Side-chain swaps in a nanobody against a streptococcal PaaI family thioesterase

The target is a PaaI family thioesterase from Streptococcus: MKDLKLTQIVAFDNAIIEEVGEGHVLVSTVVGQQSLNIYGHAHGGYLFTLCDEVSGLTAMTVGCDTVTIQSNINYLKAAKVGQKLWIQSNMLHNGRTTKVIEVTIKNEGANLLVKGTFTMFVTGLRDSKEDEV

The starting nanobody, numbered sequentially rather than by an antibody scheme: QVQLVESGGGLVQAGGSLRLSCTASGRTDGLFLTAWFRQAPGKEREFLATVLHRSGNTYYMDSVKGRFTISRDKGKNTVYLQMDSLKPEDTAVYYCTAWDTNPSAEPYWGQGTQVTVSS

Co-folded model of the target and the binder:
């Protein structure tokens, strides 16, 4: 084995939270040069990080701080540098101690690139500033 | 489910204008974006413009920015594509798509409307 080196990844340099609602989040981003694997496609870890972060944001929309305790992810189609990605979530289960969140990544052509399911464990509740009087 | 119907296509001279409509019916309250695409013969389907339903934010492909305008009328569940300064290379079938807030739902697509720009 020759020329092994670790890939350096930047995940959130240009991501935008586009839409927020109770139990759903939409994020957009453009695949950058610093998000590629050694084969020149979007790194699987980069795509996972986008899905994991959006899952955490989704839990926040229902008032919870969480940590991820389980996930399943499928990489269905490659993403290339310069492509705009849409990361979309929906809460499947809103339990008191666990949340289950489905996340997808699609490109501008509406092709499904990634599908994942994330189980989040509630570590605390988020208060709005208006809740305290 | 959701059904999308495009209208407003036709034949137009170069330099002219057309306004396309994409009207949604059915369960439309679960849609969060609508986009326009086009496909010329022998070419891949090409993204043109997106409008987000809640925020109203819009995104455009660079080659149509300044000539095409996407807009939404909430009351009519209709998204428009205003196309100005049309060129023969804009000749294509134009499609709208709408995305559900449920990420597992497939995008909805209209049947398309033909736009032909003559020189």

None of these binders has been made or assayed, so every structure and binding effect is a prediction.

1. The first variant gives the nanobody phenylalanine in place of Leu52 and asparagine in place of both Ser104 and Ala105, and is predicted to impair binding severely. In the parent sequence, Leu52 of CDR2 rests against target Glu18, Glu19 and Trp86. In CDR3, Ser104 hydrogen-bonds to target Glu102 and Lys115, while Ala105 only grazes target Lys106. The variant cannot be placed reliably on the target, and no single swap can be blamed.

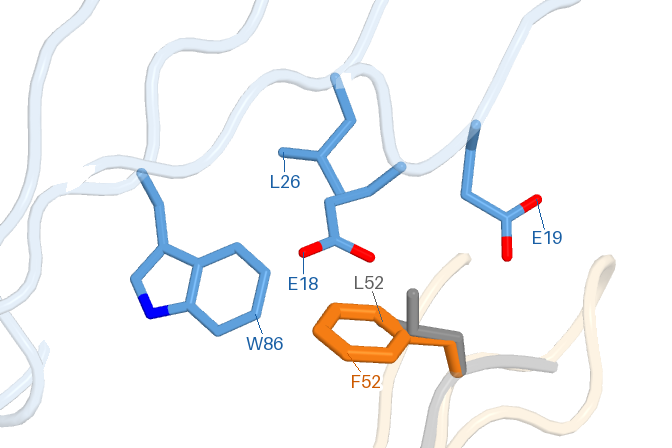
Phenylalanine in place of Leu52, overlaid on the parent pose near target Glu18, Glu19, Leu26 and Trp86, with the old side chain gray, the new one orange and target residues blue. These views use one predicted model apiece and draw its polar contacts as dashes; some don't hold up in repeat predictions, and the text doesn't count them.

2. Arginine in place of Phe32, in CDR1, is predicted to impair binding greatly. The parent's ring lies against target Leu26 and Gln88, and with arginine no dependable complex emerges. A charged group is probably a poor neighbor for the hydrophobic leucine.

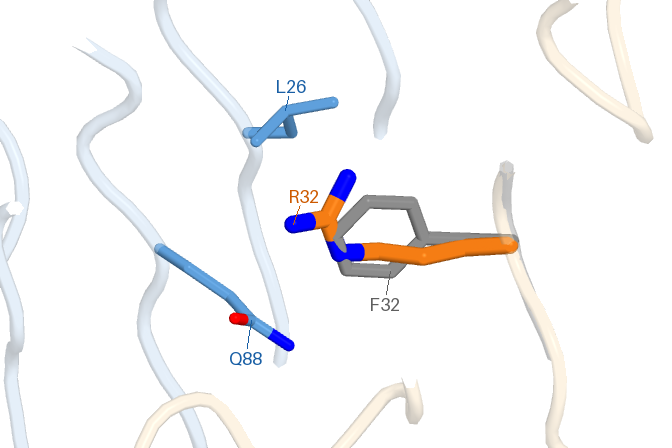
Arginine in place of Phe32, overlaid on the parent pose beside target Leu26 and Gln88.

3. CDR3 takes leucine in place of Pro103, arginine in place of Ala105 and phenylalanine in place of Pro107, a set predicted to impair binding sharply. Pro103 normally nestles among target Gln88, Ser89, Asn90, Glu102 and Thr104, its backbone hydrogen-bonded to target Lys106, and Pro107 meets target Ala110. The variant has no trustworthy placement. Proline restricts the backbone, so these swaps may loosen the loop as well as crowd it.

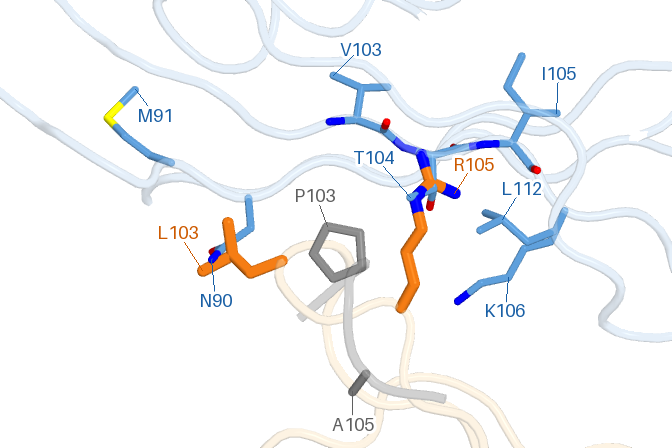
Leucine in place of Pro103 and arginine in place of Ala105, overlaid on the parent pose near target Asn90, Thr104 and Lys106.

4. With histidine in place of Phe32, arginine in place of Tyr59 and phenylalanine in place of Trp99, this variant is predicted to impair binding heavily. The parent's Tyr59, in CDR2, hydrogen-bonds to target Glu18 and leans on target Trp86, while Trp99, in CDR3, covers target Trp86, Lys106 and Ala110. Losing so much aromatic surface is a plausible cause, although the variant's contacts cannot be modelled with confidence.

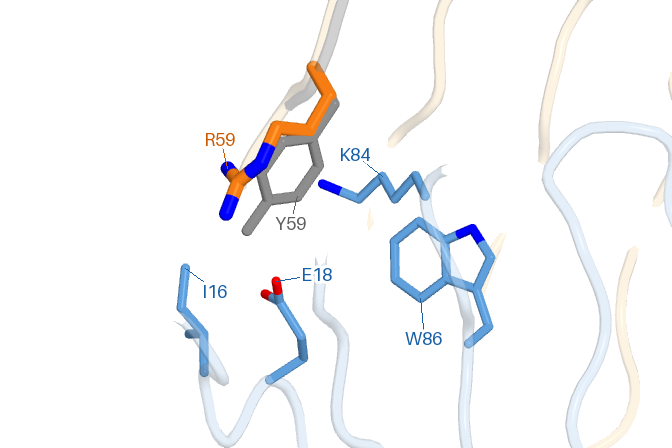
Arginine in place of Tyr59, overlaid on the parent pose among target Ile16, Glu18, Lys84 and Trp86.

5. Tyrosine in place of Arg54, leucine in place of Pro103 and tyrosine in place of Ser104 are together predicted to impair binding severely. In the parent, Arg54 of CDR2 hydrogen-bonds to the backbone of target Val20. The other swaps put bulk where compact CDR3 residues meet the target's strands, which may be why no convincing bound arrangement appears. The starting nanobody remains the parent sequence.

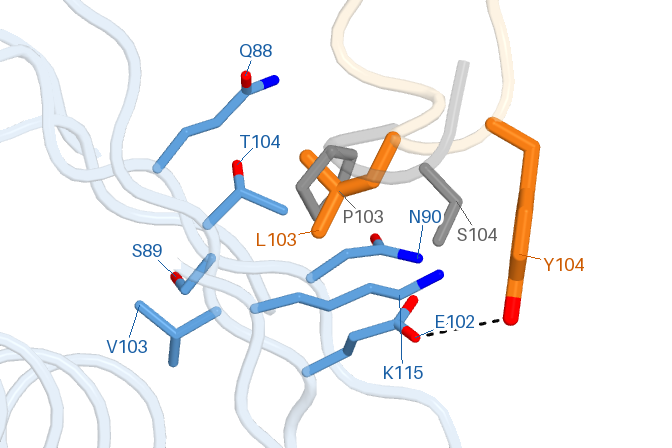
Leucine in place of Pro103 and tyrosine in place of Ser104, near target Gln88, Asn90, Glu102, Thr104 and Lys115.

6. Arginine in place of Asn102, in CDR3, is predicted to improve binding. The asparagine brushes target Gln88 and Glu102, the arginine brushes only Gln88, and nanobody Pro107 loses its contact with target Ala110. These contacts do not explain the gain, though longer-range attraction to the target's negative Glu102 is a possibility. This variant becomes the parent sequence.

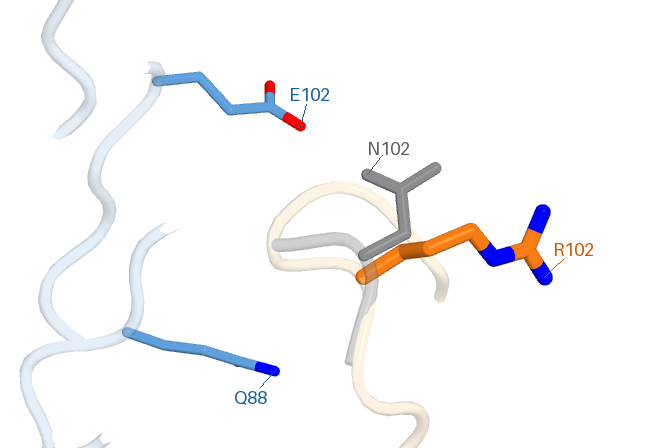
Arginine in place of nanobody Asn102, with target Gln88 and Glu102.

7. In CDR2, isoleucine in place of Arg54, glutamine in place of Asn57 and phenylalanine in place of Tyr59 are predicted to impair binding greatly. Ile54 lies against target Glu19, as the current parent's arginine does, and adds a backbone hydrogen bond to it. Gln57, like asparagine, scarcely reaches target Glu18. Phe59 keeps the ring's contacts with target Glu18, Lys84 and Trp86 but lacks the hydroxyl that bonds to Glu18. That bond is the likeliest loss, though the swap is not tested alone.

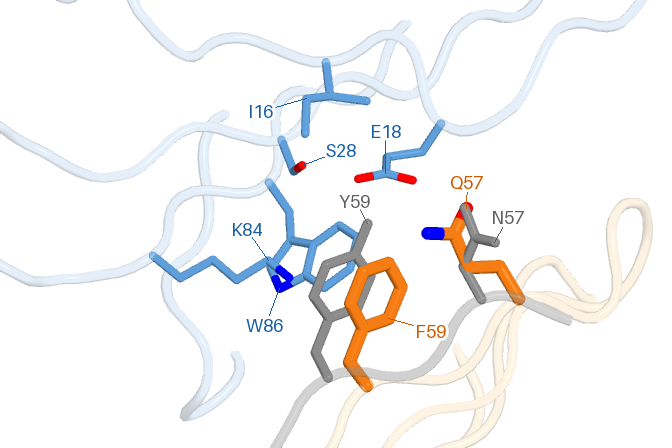
Phenylalanine in place of Tyr59 and glutamine in place of Asn57, near target Glu18, Lys84 and Trp86.

8. A variant with arginine in place of Thr50, leucine in place of Tyr59 and alanine in place of Pro103 is predicted to impair binding. Where threonine hardly meets target Trp86, Arg50 presses against it and forms a salt bridge with target Glu18. Ala103 preserves most of proline's contacts and adds backbone hydrogen bonds. However, Leu59 retains only target Lys84, and nanobody Leu52 also loses Trp86. These losses, perhaps along with a more flexible CDR3, seem to outweigh the new salt bridge.

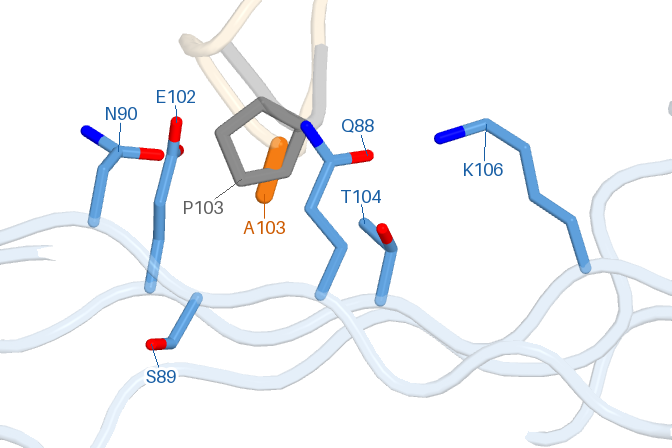
Alanine in place of Pro103, among target Gln88, Ser89, Asn90, Glu102, Thr104 and Lys106.

9. On its own, glutamine in place of Pro103 is predicted to impair binding. Proline's broad contact with the target strands gives way to no lasting contact at all, and nanobody Thr101 loses its backbone hydrogen bond to target Gln88. Gains elsewhere, such as nanobody Leu33 against target Trp86, do not compensate. The site appears to suit a compact residue better than a long, flexible one.

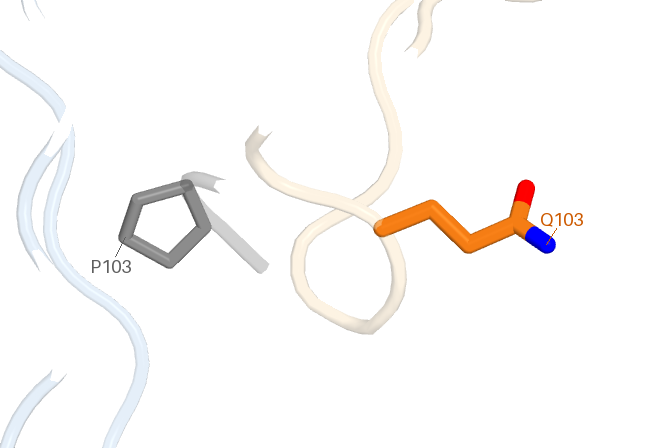
Glutamine in place of Pro103, with the parent nanobody overlaid on the variant's pose and no target residue near enough to draw.

10. Combining phenylalanine in place of Leu52, aspartate in place of Thr101 and glycine in place of Ser104 is predicted to impair binding sharply. Phe52 reaches more of the target, adding Glu19 and Leu26. But Asp101 loses the backbone hydrogen bond to target Gln88, and Gly104 has no hydroxyl for target Glu102 and Lys115. The bonds from nanobody Tyr59 to target Glu18 and from Pro103 to target Lys106 also vanish. The extra surface apparently cannot replace this polar network.

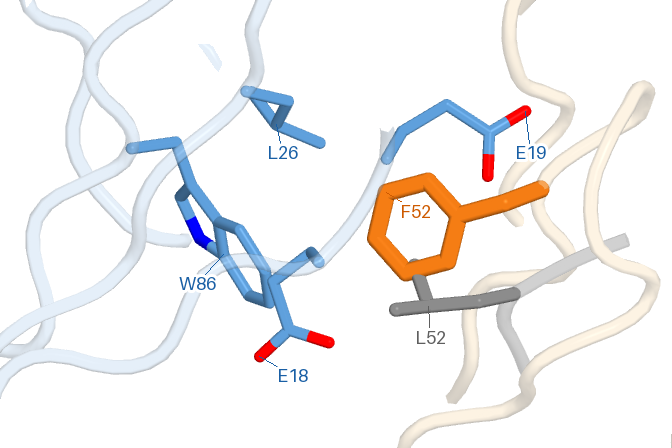
Phenylalanine in place of Leu52, beside target Glu18, Glu19, Leu26 and Trp86.

11. Leucine in place of both Phe32 and His53 is predicted to improve binding. In the current parent, Phe32 only skims target Gln88, whereas Leu32 settles against it and target Leu26. Leu53 gives up histidine's faint contact with target Glu19, which neighboring Leu52 now meets. A better fit at position 32 is a reasonable explanation, but the swaps cannot be credited separately. Both join Arg102 in the parent sequence.

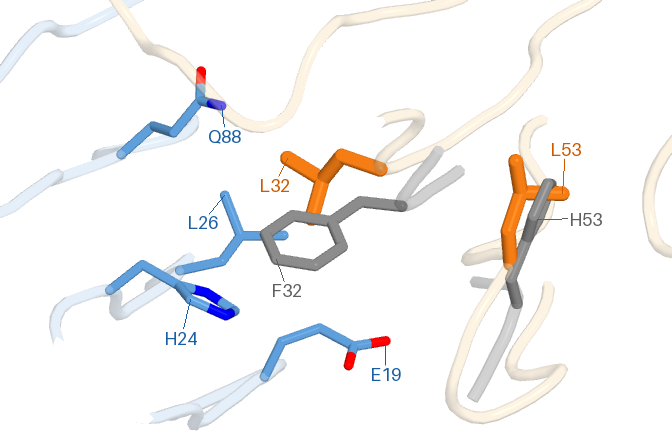
Leucine in place of Phe32 and of His53, with target Glu19, His24, Leu26 and Gln88.

12. Putting aspartate in place of Arg102 is predicted to impair binding. The arginine makes only glancing contact with target Gln88 and Asn90, but aspartate brings a negative charge close to target Glu102. Repulsion would fit the whole series at this nanobody position, where positive arginine outperforms both neutral asparagine and negative aspartate.

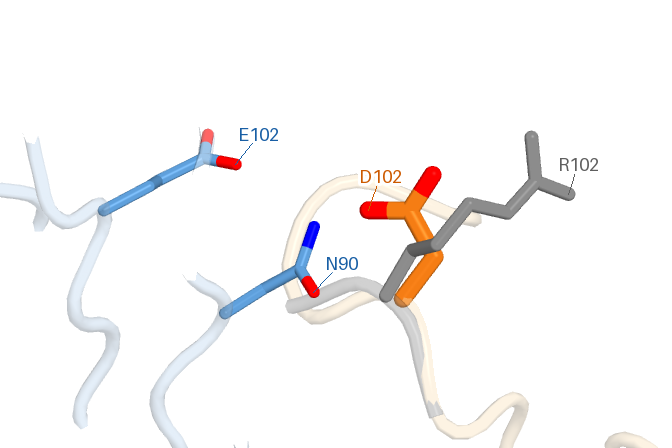
Aspartate in place of nanobody Arg102, with target Asn90 and Glu102.

13. Proline in place of Leu32, methionine in place of Tyr59 and leucine in place of Thr101 are predicted to impair binding severely. In the parent, these positions engage target Leu26, Gln88, Glu18 and Trp86, while the variant yields no reliable complex. Methionine cannot reproduce tyrosine's hydrogen bond and proline may distort CDR1, but each swap's share is unknown.

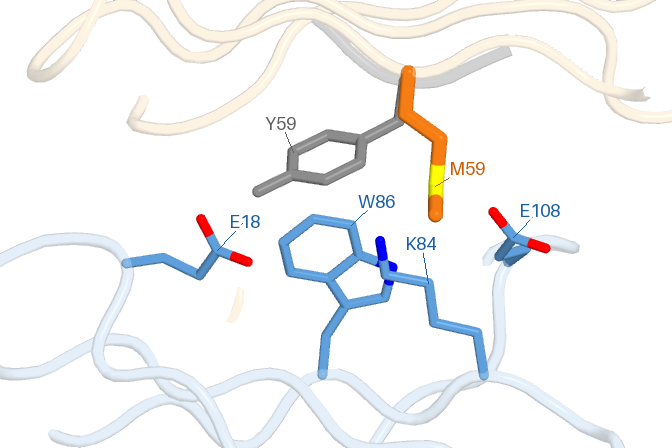
Methionine in place of Tyr59, overlaid on the parent pose near target Glu18, Lys84, Trp86 and Glu108.

14. The nanobody receives isoleucine in place of Leu32, lysine in place of Arg54 and arginine in place of Asn57, which together are predicted to improve binding. Arg57 turns a marginal contact with target Glu18 into a salt bridge. Ile32 trades target Leu26 and Gln88 for Glu19, and Lys54 stays peripheral, near target Val20. Nanobody Leu33 and Thr50 now close against target Trp86, and Thr101 against target His24. The salt bridge, gained here with Tyr59 intact, may contribute, as may the added packing. All three swaps enter the parent sequence.

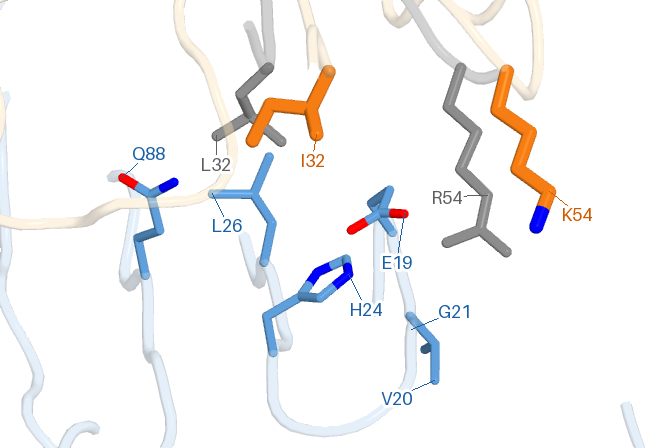
Isoleucine in place of Leu32 and lysine in place of Arg54, near target Glu19, Val20, His24, Leu26 and Gln88.

15. Tryptophan in place of Leu52 is predicted to impair binding greatly. Leucine fits against target Glu18 and Trp86, whereas the tryptophan variant finds no credible position on the target. The space is probably too tight for a large ring, which agrees with both variants carrying Phe52, although those include other swaps.

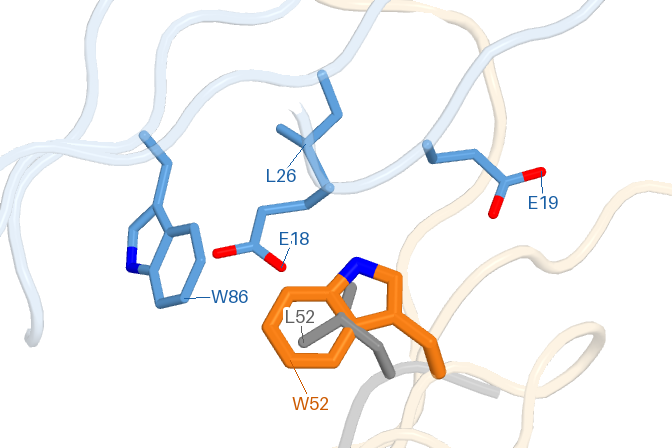
Tryptophan in place of Leu52, overlaid on the parent pose beside target Glu18, Glu19, Leu26 and Trp86.

16. Pairing valine in place of Ile32 with proline in place of Tyr59 is predicted to impair binding heavily. Val32 keeps isoleucine's contact with target Glu19. Pro59 still meets target Glu18 but loses the hydrogen bond to it, along with the contacts to target Lys84 and Trp86, which makes it the likelier cause. The parent sequence is kept.

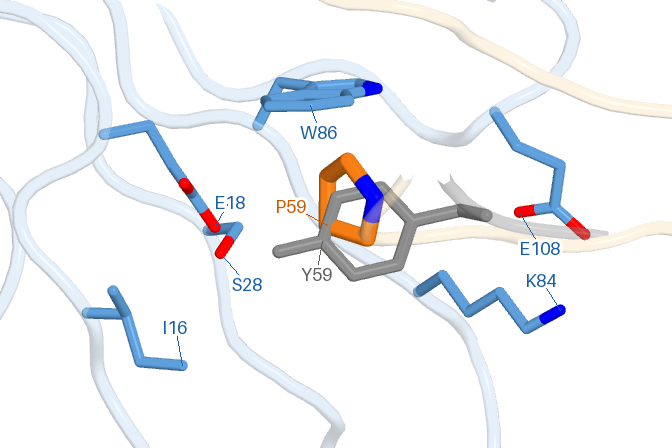
Proline in place of Tyr59, near target Ile16, Glu18, Lys84 and Trp86.

The best design overall is variant 14, whose Ile32, Leu53, Lys54, Arg57 and Arg102 are together predicted to improve binding greatly over the start, with a confidently modelled interface. Its sequence is: QVQLVESGGGLVQAGGSLRLSCTASGRTDGLILTAWFRQAPGKEREFLATVLLKSGRTYYMDSVKGRFTISRDKGKNTVYLQMDSLKPEDTAVYYCTAWDTRPSAEPYWGQGTQVTVSS

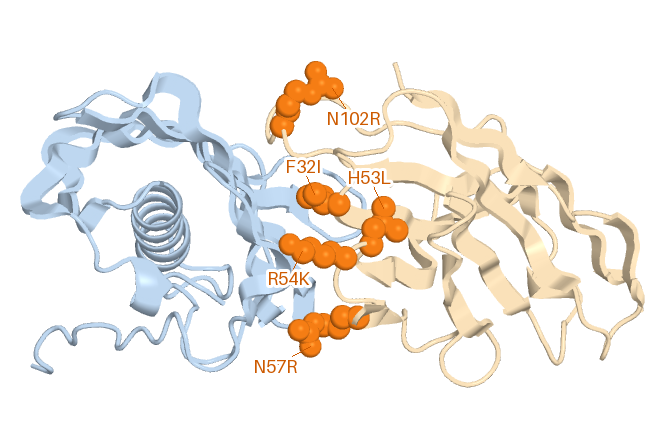
The whole final complex, with the target pale blue, the nanobody pale orange and side chains that differ from the start as orange spheres.

The predictions favor a binder that surrounds target Trp86 with aromatic and aliphatic surface and gives target Glu18 polar partners. Nanobody Leu33, Thr50, Leu52, Tyr59 and Trp99 gather around that tryptophan, while Arg57 and Tyr59 bond to the glutamate. Tyrosine serves both roles, and every variant replacing it fares worse, though always alongside other swaps. Position 52 does best with leucine, and the improved variants at position 32 carry leucine or isoleucine.

In CDR3, the models favor compact Pro103 against the target strands, a small hydroxyl-bearing Ser104 to bond with target Glu102, and a positive residue at nanobody position 102. The backbone bond from Asp100 to target Gln88 and the contacts of framework Phe37 and Phe47 with target Gly109 and Glu108 persist, but no swap tests them. The predictions argue against large rings at nanobody position 52, arginine at 32, a negative charge at 102 and long side chains at 103, and against trading the hydrogen bonds of Tyr59 and Ser104 for extra contact elsewhere.